Interviewer: The starting design is a 68-residue minibinder with this sequence: SREEIERRARREYERVKREYPEFADEFRRGARIIREFMLKRGGTLEEFNEPVELAIEEAKEKAREAAQ

Its target is a transcription regulator PadR N-terminal domain-containing protein from Acidobacteriota: MPAAEDDPTAFLPLSPPVFHVMVSLADRDRHGYAIIKEVAERTGGAQRLGAGTLYAILKRLLDDGLIAEVPGAHAEADDQRRRYYRLTPLGRRVARVEVDRLERAVASARSSRLFGRTRSA

Structure prediction before any mutation:
Amino acid sequence: MPAAEDDPTAFLPLSPPVFHVMVSLADRDRHGYAIIKEVAERTGGAQRLGAGTLYAILKRLLDDGLIAEVPGAHAEADDQRRRYYRLTPLGRRVARVEVDRLERAVASARSSRLFGRTRSA
Amino acid sequence: SREEIERRARREYERVKREYPEFADEFRRGARIIREFMLKRGGTLEEFNEPVELAIEEAKEKAREAAQ
Repeated sequence: MPAAEDDPTAFLPLSPPVFHVMVSLADRDRHGYAIIKEVAERTGGAQRLGAGTLYAILKRLLDDGLIAEVPGAHAEADDQRRRYYRLTPLGRRVARVEVDRLERAVASARSSRLFGRTRSA
Repeated sequence: SREEIERRARREYERVKREYPEFADEFRRGARIIREFMLKRGGTLEEFNEPVELAIEEAKEKAREAAQ
């Protein structure tokens, strides 16, 4: 029996750029430029996606069913024929489980000697 | 059409190669990914404009950063 497509842990871990693309779609559907801008803003400039990298990520996420193209959606910007993408219900679950995984990793590191007595909080 | 998309991609590649030669190979690789993505999903020539413009802006930004 293959790993079920409904098992969000099957997609983990996510690379940082993939994770941030998915998060950028959590609040609203976005076209490619808007994804690049939102990812840069959320990461304080640490993740500045190139066009080829973005579309490779979008292809992977579409193939995996983690995002979908938005049928009939349009922007009222200068290019009204832009394609929009949205996070699917599976994509939302995968992103949440990745957050949980990262929170556990942070907790583990904080209990280590990386954060000795000077941290004491 | 495919033929129109291919003409646009070649024209933009030649522009990038002329103006930003250090990024020409990266642009071509990214453009191939984008072209195949759009053709597979029934993209129009106009829908191809956004990804191409993003790749050109990336090349410009990298050129500015290298000059610092």

How does the binder sit on it?

Designer: The binder has three helices, and the prediction gives it no reliable placement on the target. Every structure and outcome here is computed, with nothing measured in the laboratory. Each trial mutates the running best and is compared with it.

Interviewer: What does I33->L/F37->L/E61->K do?

Designer: Binder I33 and F37 are in the second helix and E61 is in the third, none with a contact that can be assigned. The variant ranks lower and is not kept. It also lacks a dependable pose, so contacts cannot explain the drop.

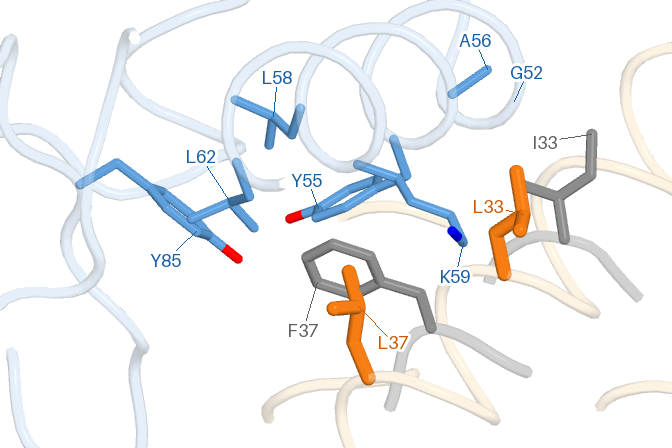
I33->L and F37->L near target Y55, A56 and L58, with old side chains gray, new ones orange and target residues blue. Throughout, dashed lines are the polar contacts of just the one model drawn; the text counts only contacts that most of the models share.

Interviewer: What about L54->V?

Designer: This shortens a hydrophobic side chain in the binder's third helix, which has no defined partner. It comes out behind in the prediction. The placement stays uncertain, the cause is unclear, and the starting design remains the running best.

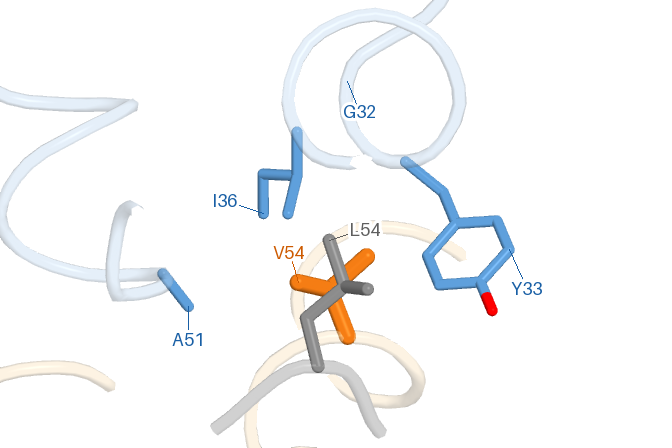
L54->V with target Y33, I36 and A51.

Interviewer: And G30->D?

Designer: Binder G30, in the second helix, has no assignable contact either. The mutation is predicted to be highly advantageous and gives a new running best. The binder now takes a defined pose, with its D30 against target G52. Replacing a flexible glycine may steady the helix, and a negative charge may suit a target surface rich in arginine, although D30 makes no salt bridge.

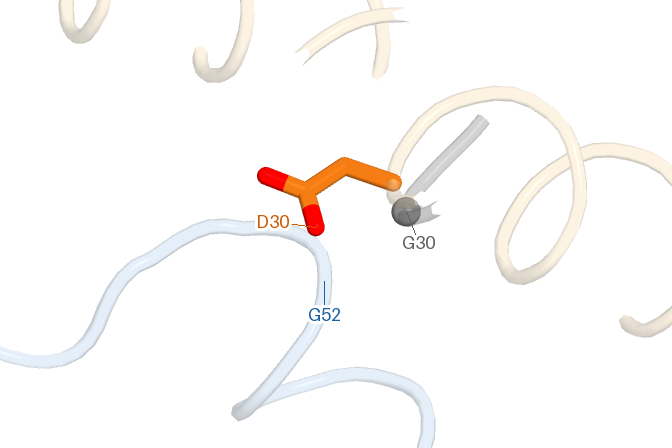
G30->D beside target G52.

Interviewer: With D30 carried forward, how does I34->N/F37->L/A55->E fare?

Designer: Binder I34 rests on target A51 and Y55, while binder F37 lies among target Y55, L58, K59, L62 and Y85. Binder A55, in the third helix, grazes target A51. The variant ranks far lower, and its placement becomes uncertain. Adding polar groups and removing an aromatic ring probably spoils a hydrophobic patch, but no single mutation can be blamed.

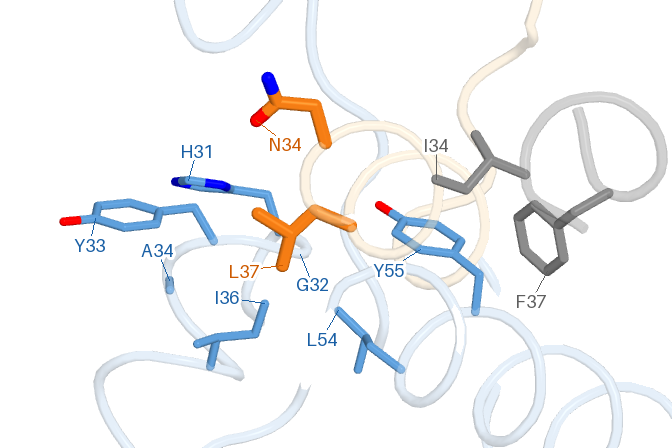
I34->N and F37->L overlaid on the earlier pose, with target Y33, I36 and Y55.

Interviewer: What happens with R41->Q?

Designer: Binder R41, late in the second helix, touches target L62, forms a salt bridge with target E69 and has a backbone hydrogen bond with target R83. The variant is expected to be a much weaker binder. Glutamine still reaches E69, but it is neutral and shorter, so the missing salt bridge and L62 contact are likely causes.

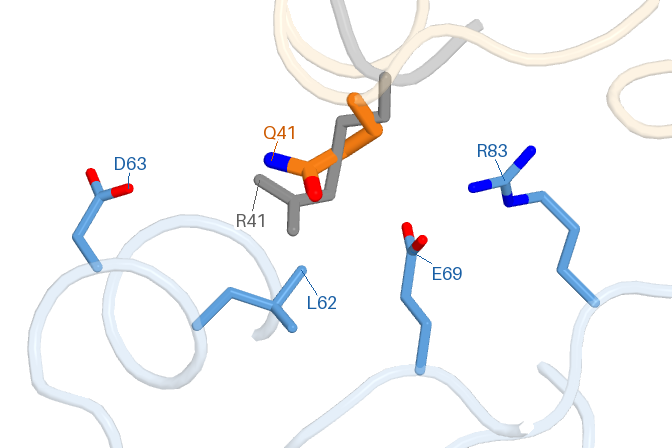
R41->Q with target L62, E69 and R83.

Interviewer: How about I5->M?

Designer: Binder I5 is in the first helix and makes no lasting contact with the target. The variant comes out ahead in the prediction and becomes the running best. Methionine makes no lasting contact either. Elsewhere, binder E50 loses hydrogen bonds to target H31 and the backbone of target Y33, and binder R41 comes near the positive charge of target R83. These changes do not explain the gain.

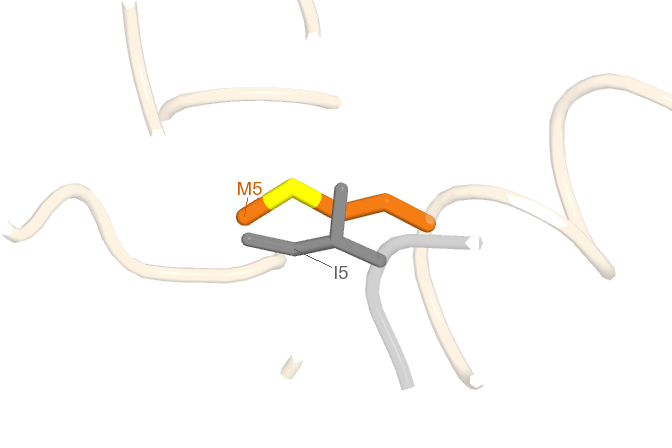
I5->M, with no target residue near enough to be drawn.

Interviewer: What comes of K40->Y/E47->F/P51->M?

Designer: Binder K40, in the second helix, is near the similarly charged target K59. In the third helix, binder E47 lies against target R81 and pairs with target R83, and binder P51 rests on target Y55. The combination is predicted to be severely damaging, and no clear pose survives. Losing the acid and crowding the interface with larger side chains could both contribute.

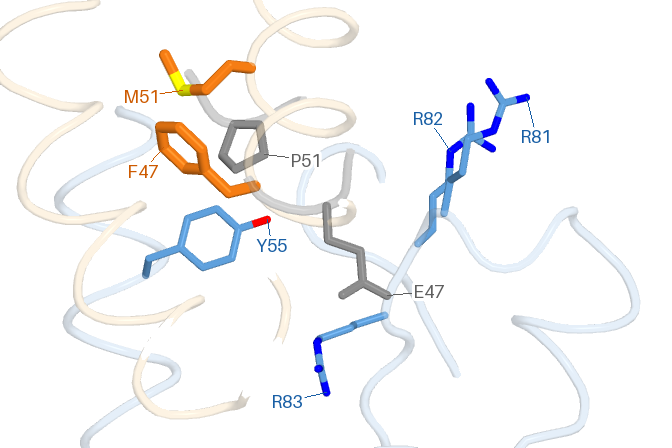
E47->F and P51->M with target Y55, R81 and R83.

Interviewer: And E50->R?

Designer: Binder E50, in the third helix, forms a salt bridge with target R82. The variant is far inferior by the score and cannot be placed reliably. Reversing the charge probably turns attraction into repulsion beside the target's run of R81, R82 and R83.

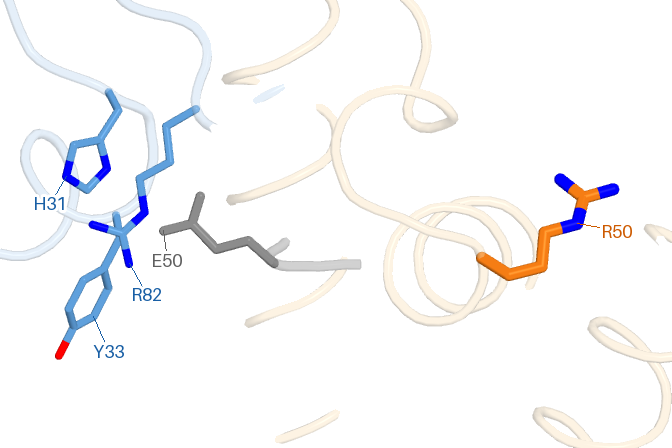
E50->R overlaid on the earlier pose, with target H31, Y33 and R82.

Interviewer: What does K17->R/I33->Q/L54->F do?

Designer: Binder K17, in the first helix, has no regular partner. Binder I33 sits on target Y55 and A56, and binder L54 on target Y33. The variant ranks far lower. The binder shifts, its Q33 only brushing target G52 and T53 and its F54 skimming target G32, A51 and Y85. The salt bridge from binder R41 to target E69 is lost too. A polar group and a bulky ring may both fit poorly where aliphatic side chains sat.

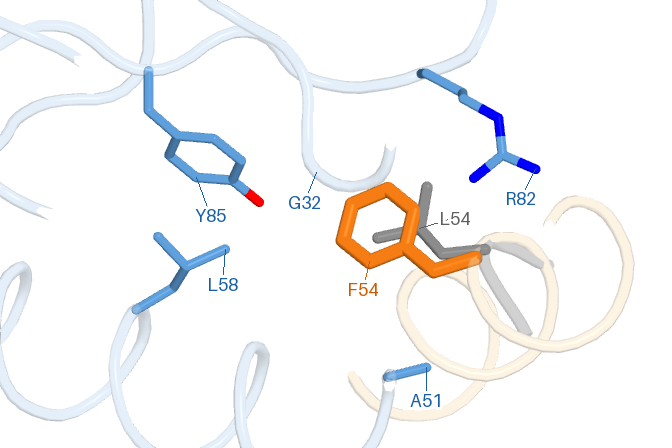
L54->F with target G32, A51 and Y85, the earlier binder overlaid on the variant's pose.

Interviewer: What about R41->K?

Designer: Binder R41 touches target L62, pairs with target E69 and has its backbone hydrogen bond with target R83. Lysine comes out far behind in the prediction, leaving the pose unresolved. Positive charge alone thus seems insufficient. Taken with the glutamine result, this suggests a need for arginine's reach and its broad, hydrogen-bonding guanidinium group.

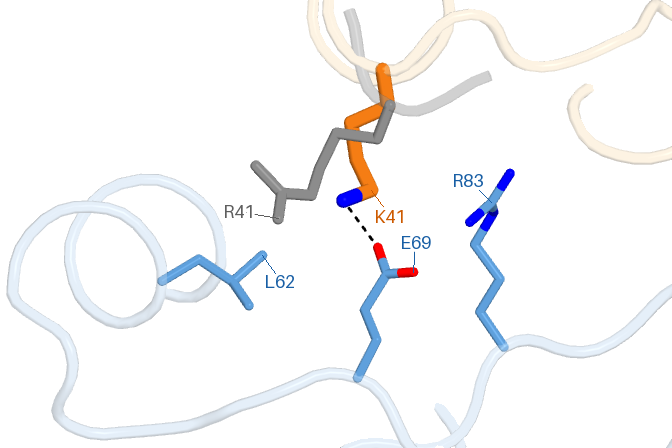
R41->K with target L62, E69 and R83.

Interviewer: How does S1->G/L54->V/I56->V fare?

Designer: Binder L54 leans on target Y33, whereas S1 at the binder's tip and I56 in its third helix have no persistent target contact. The variant is superior by the score, and all three mutations join the running best. Binder V54 still meets target Y33 and the other two gain no partners, so the contacts offer no clear reason. L54->V alone ranks lower in the starting design, so either the background or its companions may make the difference.

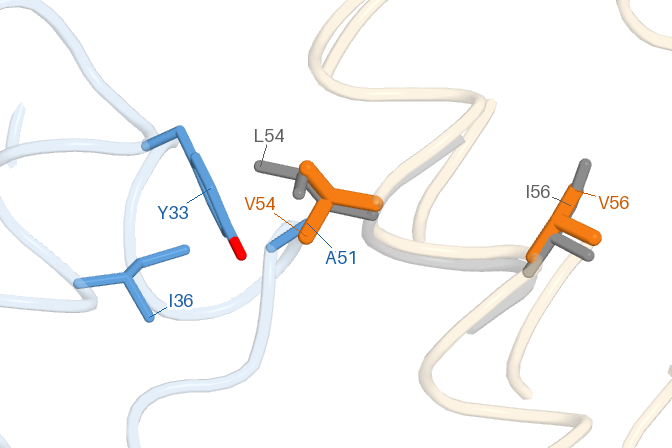
L54->V and I56->V with target Y33, I36 and A51.

Interviewer: And K40->P/G43->K/E46->R?

Designer: Binder K40 now forms a salt bridge with target D63 while staying near target K59. Binder G43, in a loop, lightly touches target R83, and binder E46, in the third helix, grazes target R81. The variant is expected to be a far weaker binder and has no trustworthy pose. Proline may disrupt the second helix, and the new positive charges may repel the target's arginines.

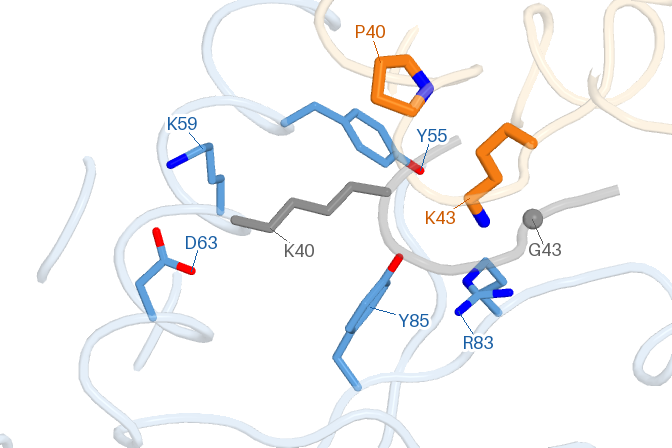
K40->P and G43->K overlaid on the earlier pose, with target K59, D63 and R83.

Interviewer: What happens with M38->V/R41->D/E65->A?

Designer: Binder M38, in the second helix, lies against target Y55 and R83. Binder R41 pairs with target E69, and binder E65, in the third helix, with target R48. The variant ranks much lower, with no settled placement. Both salt bridges lose their binder partner, and aspartate would face the acidic E69. The other substitutions at 41 make that position a suspect, though this trial does not isolate it.

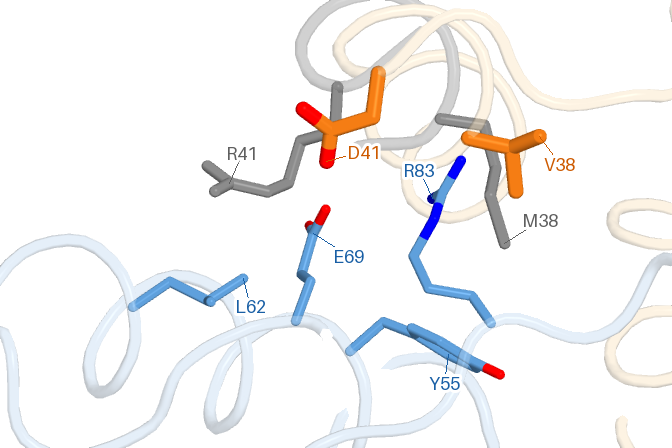
M38->V and R41->D with target Y55, E69 and R83.

Interviewer: What about E47->M/P51->M/E58->L?

Designer: All three lie in the third helix. Binder E47 pairs with target R83, binder P51 rests on target Y55, and binder E58 covers target G50 and A51, hydrogen bonding to the A51 backbone. The set is predicted to be very damaging. The binder moves, putting its M47 on target Y55, L58 and K59, its M51 on target A51 and Y55, and its L58 on target Y33 and I36. Binder F37 leaves target L58 and L62. The glutamates may help fix the binder's alignment in a way the new hydrophobic contacts cannot.

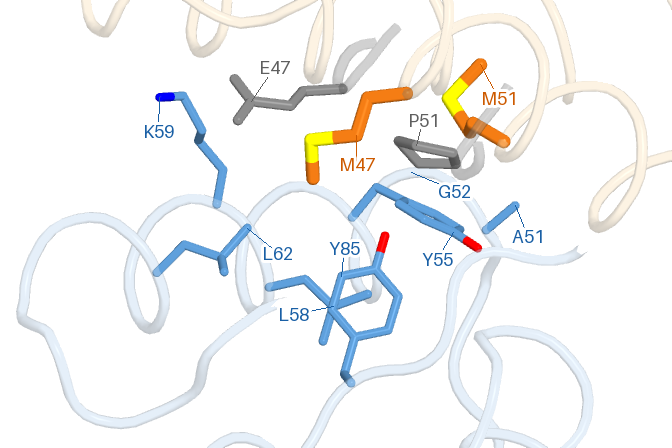
E47->M and P51->M with target A51, Y55 and L58, the earlier binder overlaid on the variant's pose.

Interviewer: And D30->R?

Designer: Binder D30 sits against target G52. The variant comes out far behind in the prediction and loses its defined pose. Arginine favors helices, so helix stability alone is unlikely to explain aspartate's advantage over glycine. A short, negative side chain probably suits this close approach to a basic surface.

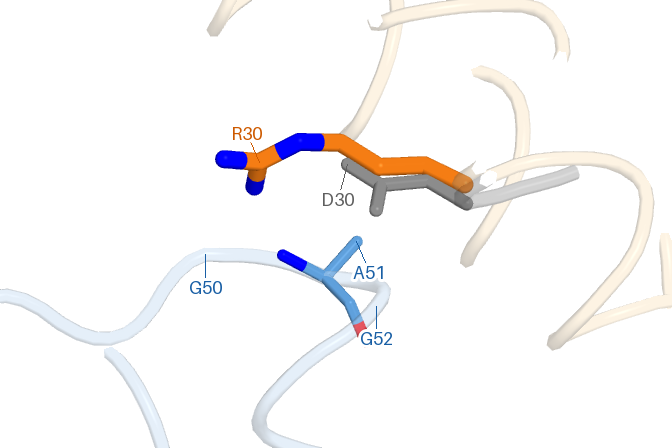
D30->R with target G50, A51 and G52.

Interviewer: What does K40->L do?

Designer: Binder K40 pairs with target D63 and lies near target K59. The mutation is predicted to be tolerated, ranking about level, and the running best keeps its lysine. Leucine rests against K59. Losing the salt bridge may be offset by that packing and by relief from charge repulsion.

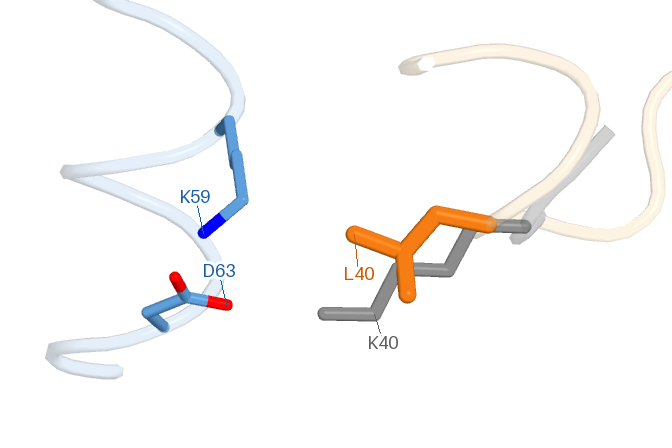
K40->L with target K59 and D63.

Interviewer: How about E47->L?

Designer: Binder E47 lies along target R81 and R83, forming a salt bridge with the latter. The variant is much inferior by the score, and its position on the target becomes uncertain. This mutation isolates position 47 and suggests that its negative charge matters, consistent with the trials that include phenylalanine or methionine there.

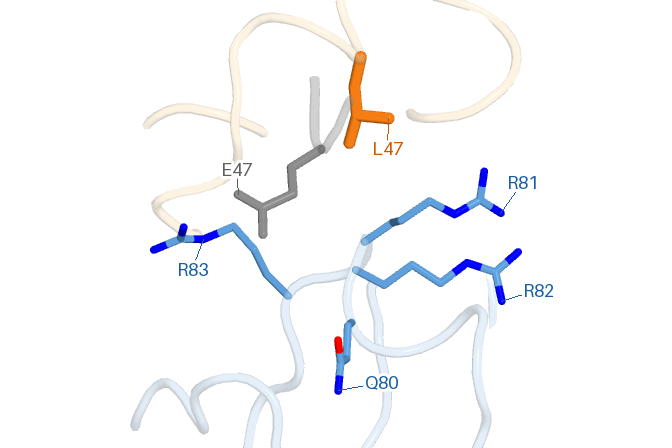
E47->L overlaid on the earlier pose, with target R81, R82 and R83.

Interviewer: What comes of M38->E/E47->W/P51->Y?

Designer: Binder M38 and P51 both touch target Y55, while binder M38 and E47 both meet target R83. The variant ranks far lower and finds no convincing pose. Losing E47 could be enough, though a charge and a large ring beside target Y55 may add to the cost.

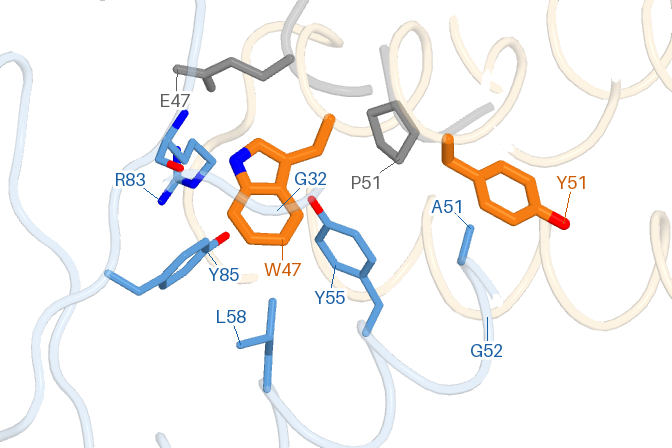
E47->W and P51->Y overlaid on the earlier pose, with target Y55, R83 and Y85.

Interviewer: Which design is best overall?

Designer: The one carrying S1->G/I5->M/G30->D/L54->V/I56->V. It ranks far higher than the start and has a confidently predicted interface. Its sequence is: GREEMERRARREYERVKREYPEFADEFRRDARIIREFMLKRGGTLEEFNEPVEVAVEEAKEKAREAAQ

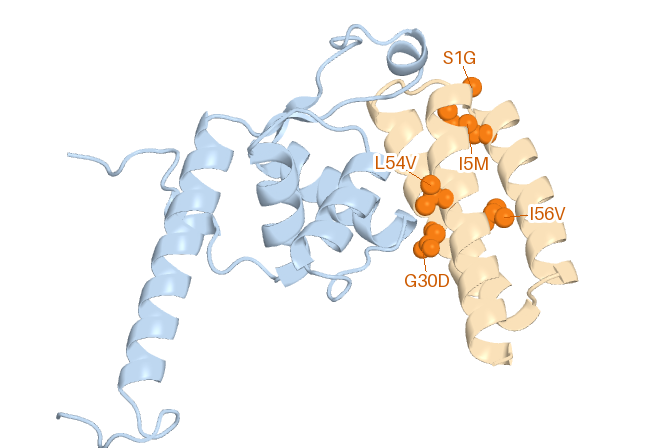
The final complex, with the target pale blue, the binder pale orange and side chains that differ from the start as orange spheres.

Interviewer: What does this target want from a binder?

Designer: The predictions favor a hydrophobic center around target Y55, supplied by binder I33, I34, F37, M38 and P51. The F37 ring also reaches target L58, L62 and Y85, and binder V54 meets target Y33. The central residues change only in combinations, so their individual needs are less certain.

Around that center, the clearest preferences are for a short acid at binder 30 against target G52, arginine at 41 facing target E69, and glutamate at 47 facing target R83. Binder E58 adds a hydrogen bond to the backbone of target A51, and binder E65 a salt bridge with target R48, though neither is tested alone. Binder position 40 accepts lysine or leucine.

The predictions disfavor arginine at binder 30 or 50, a hydrophobic residue at 47, even so similar a residue as lysine at 41, and combinations that put polar or bulky side chains into the hydrophobic center.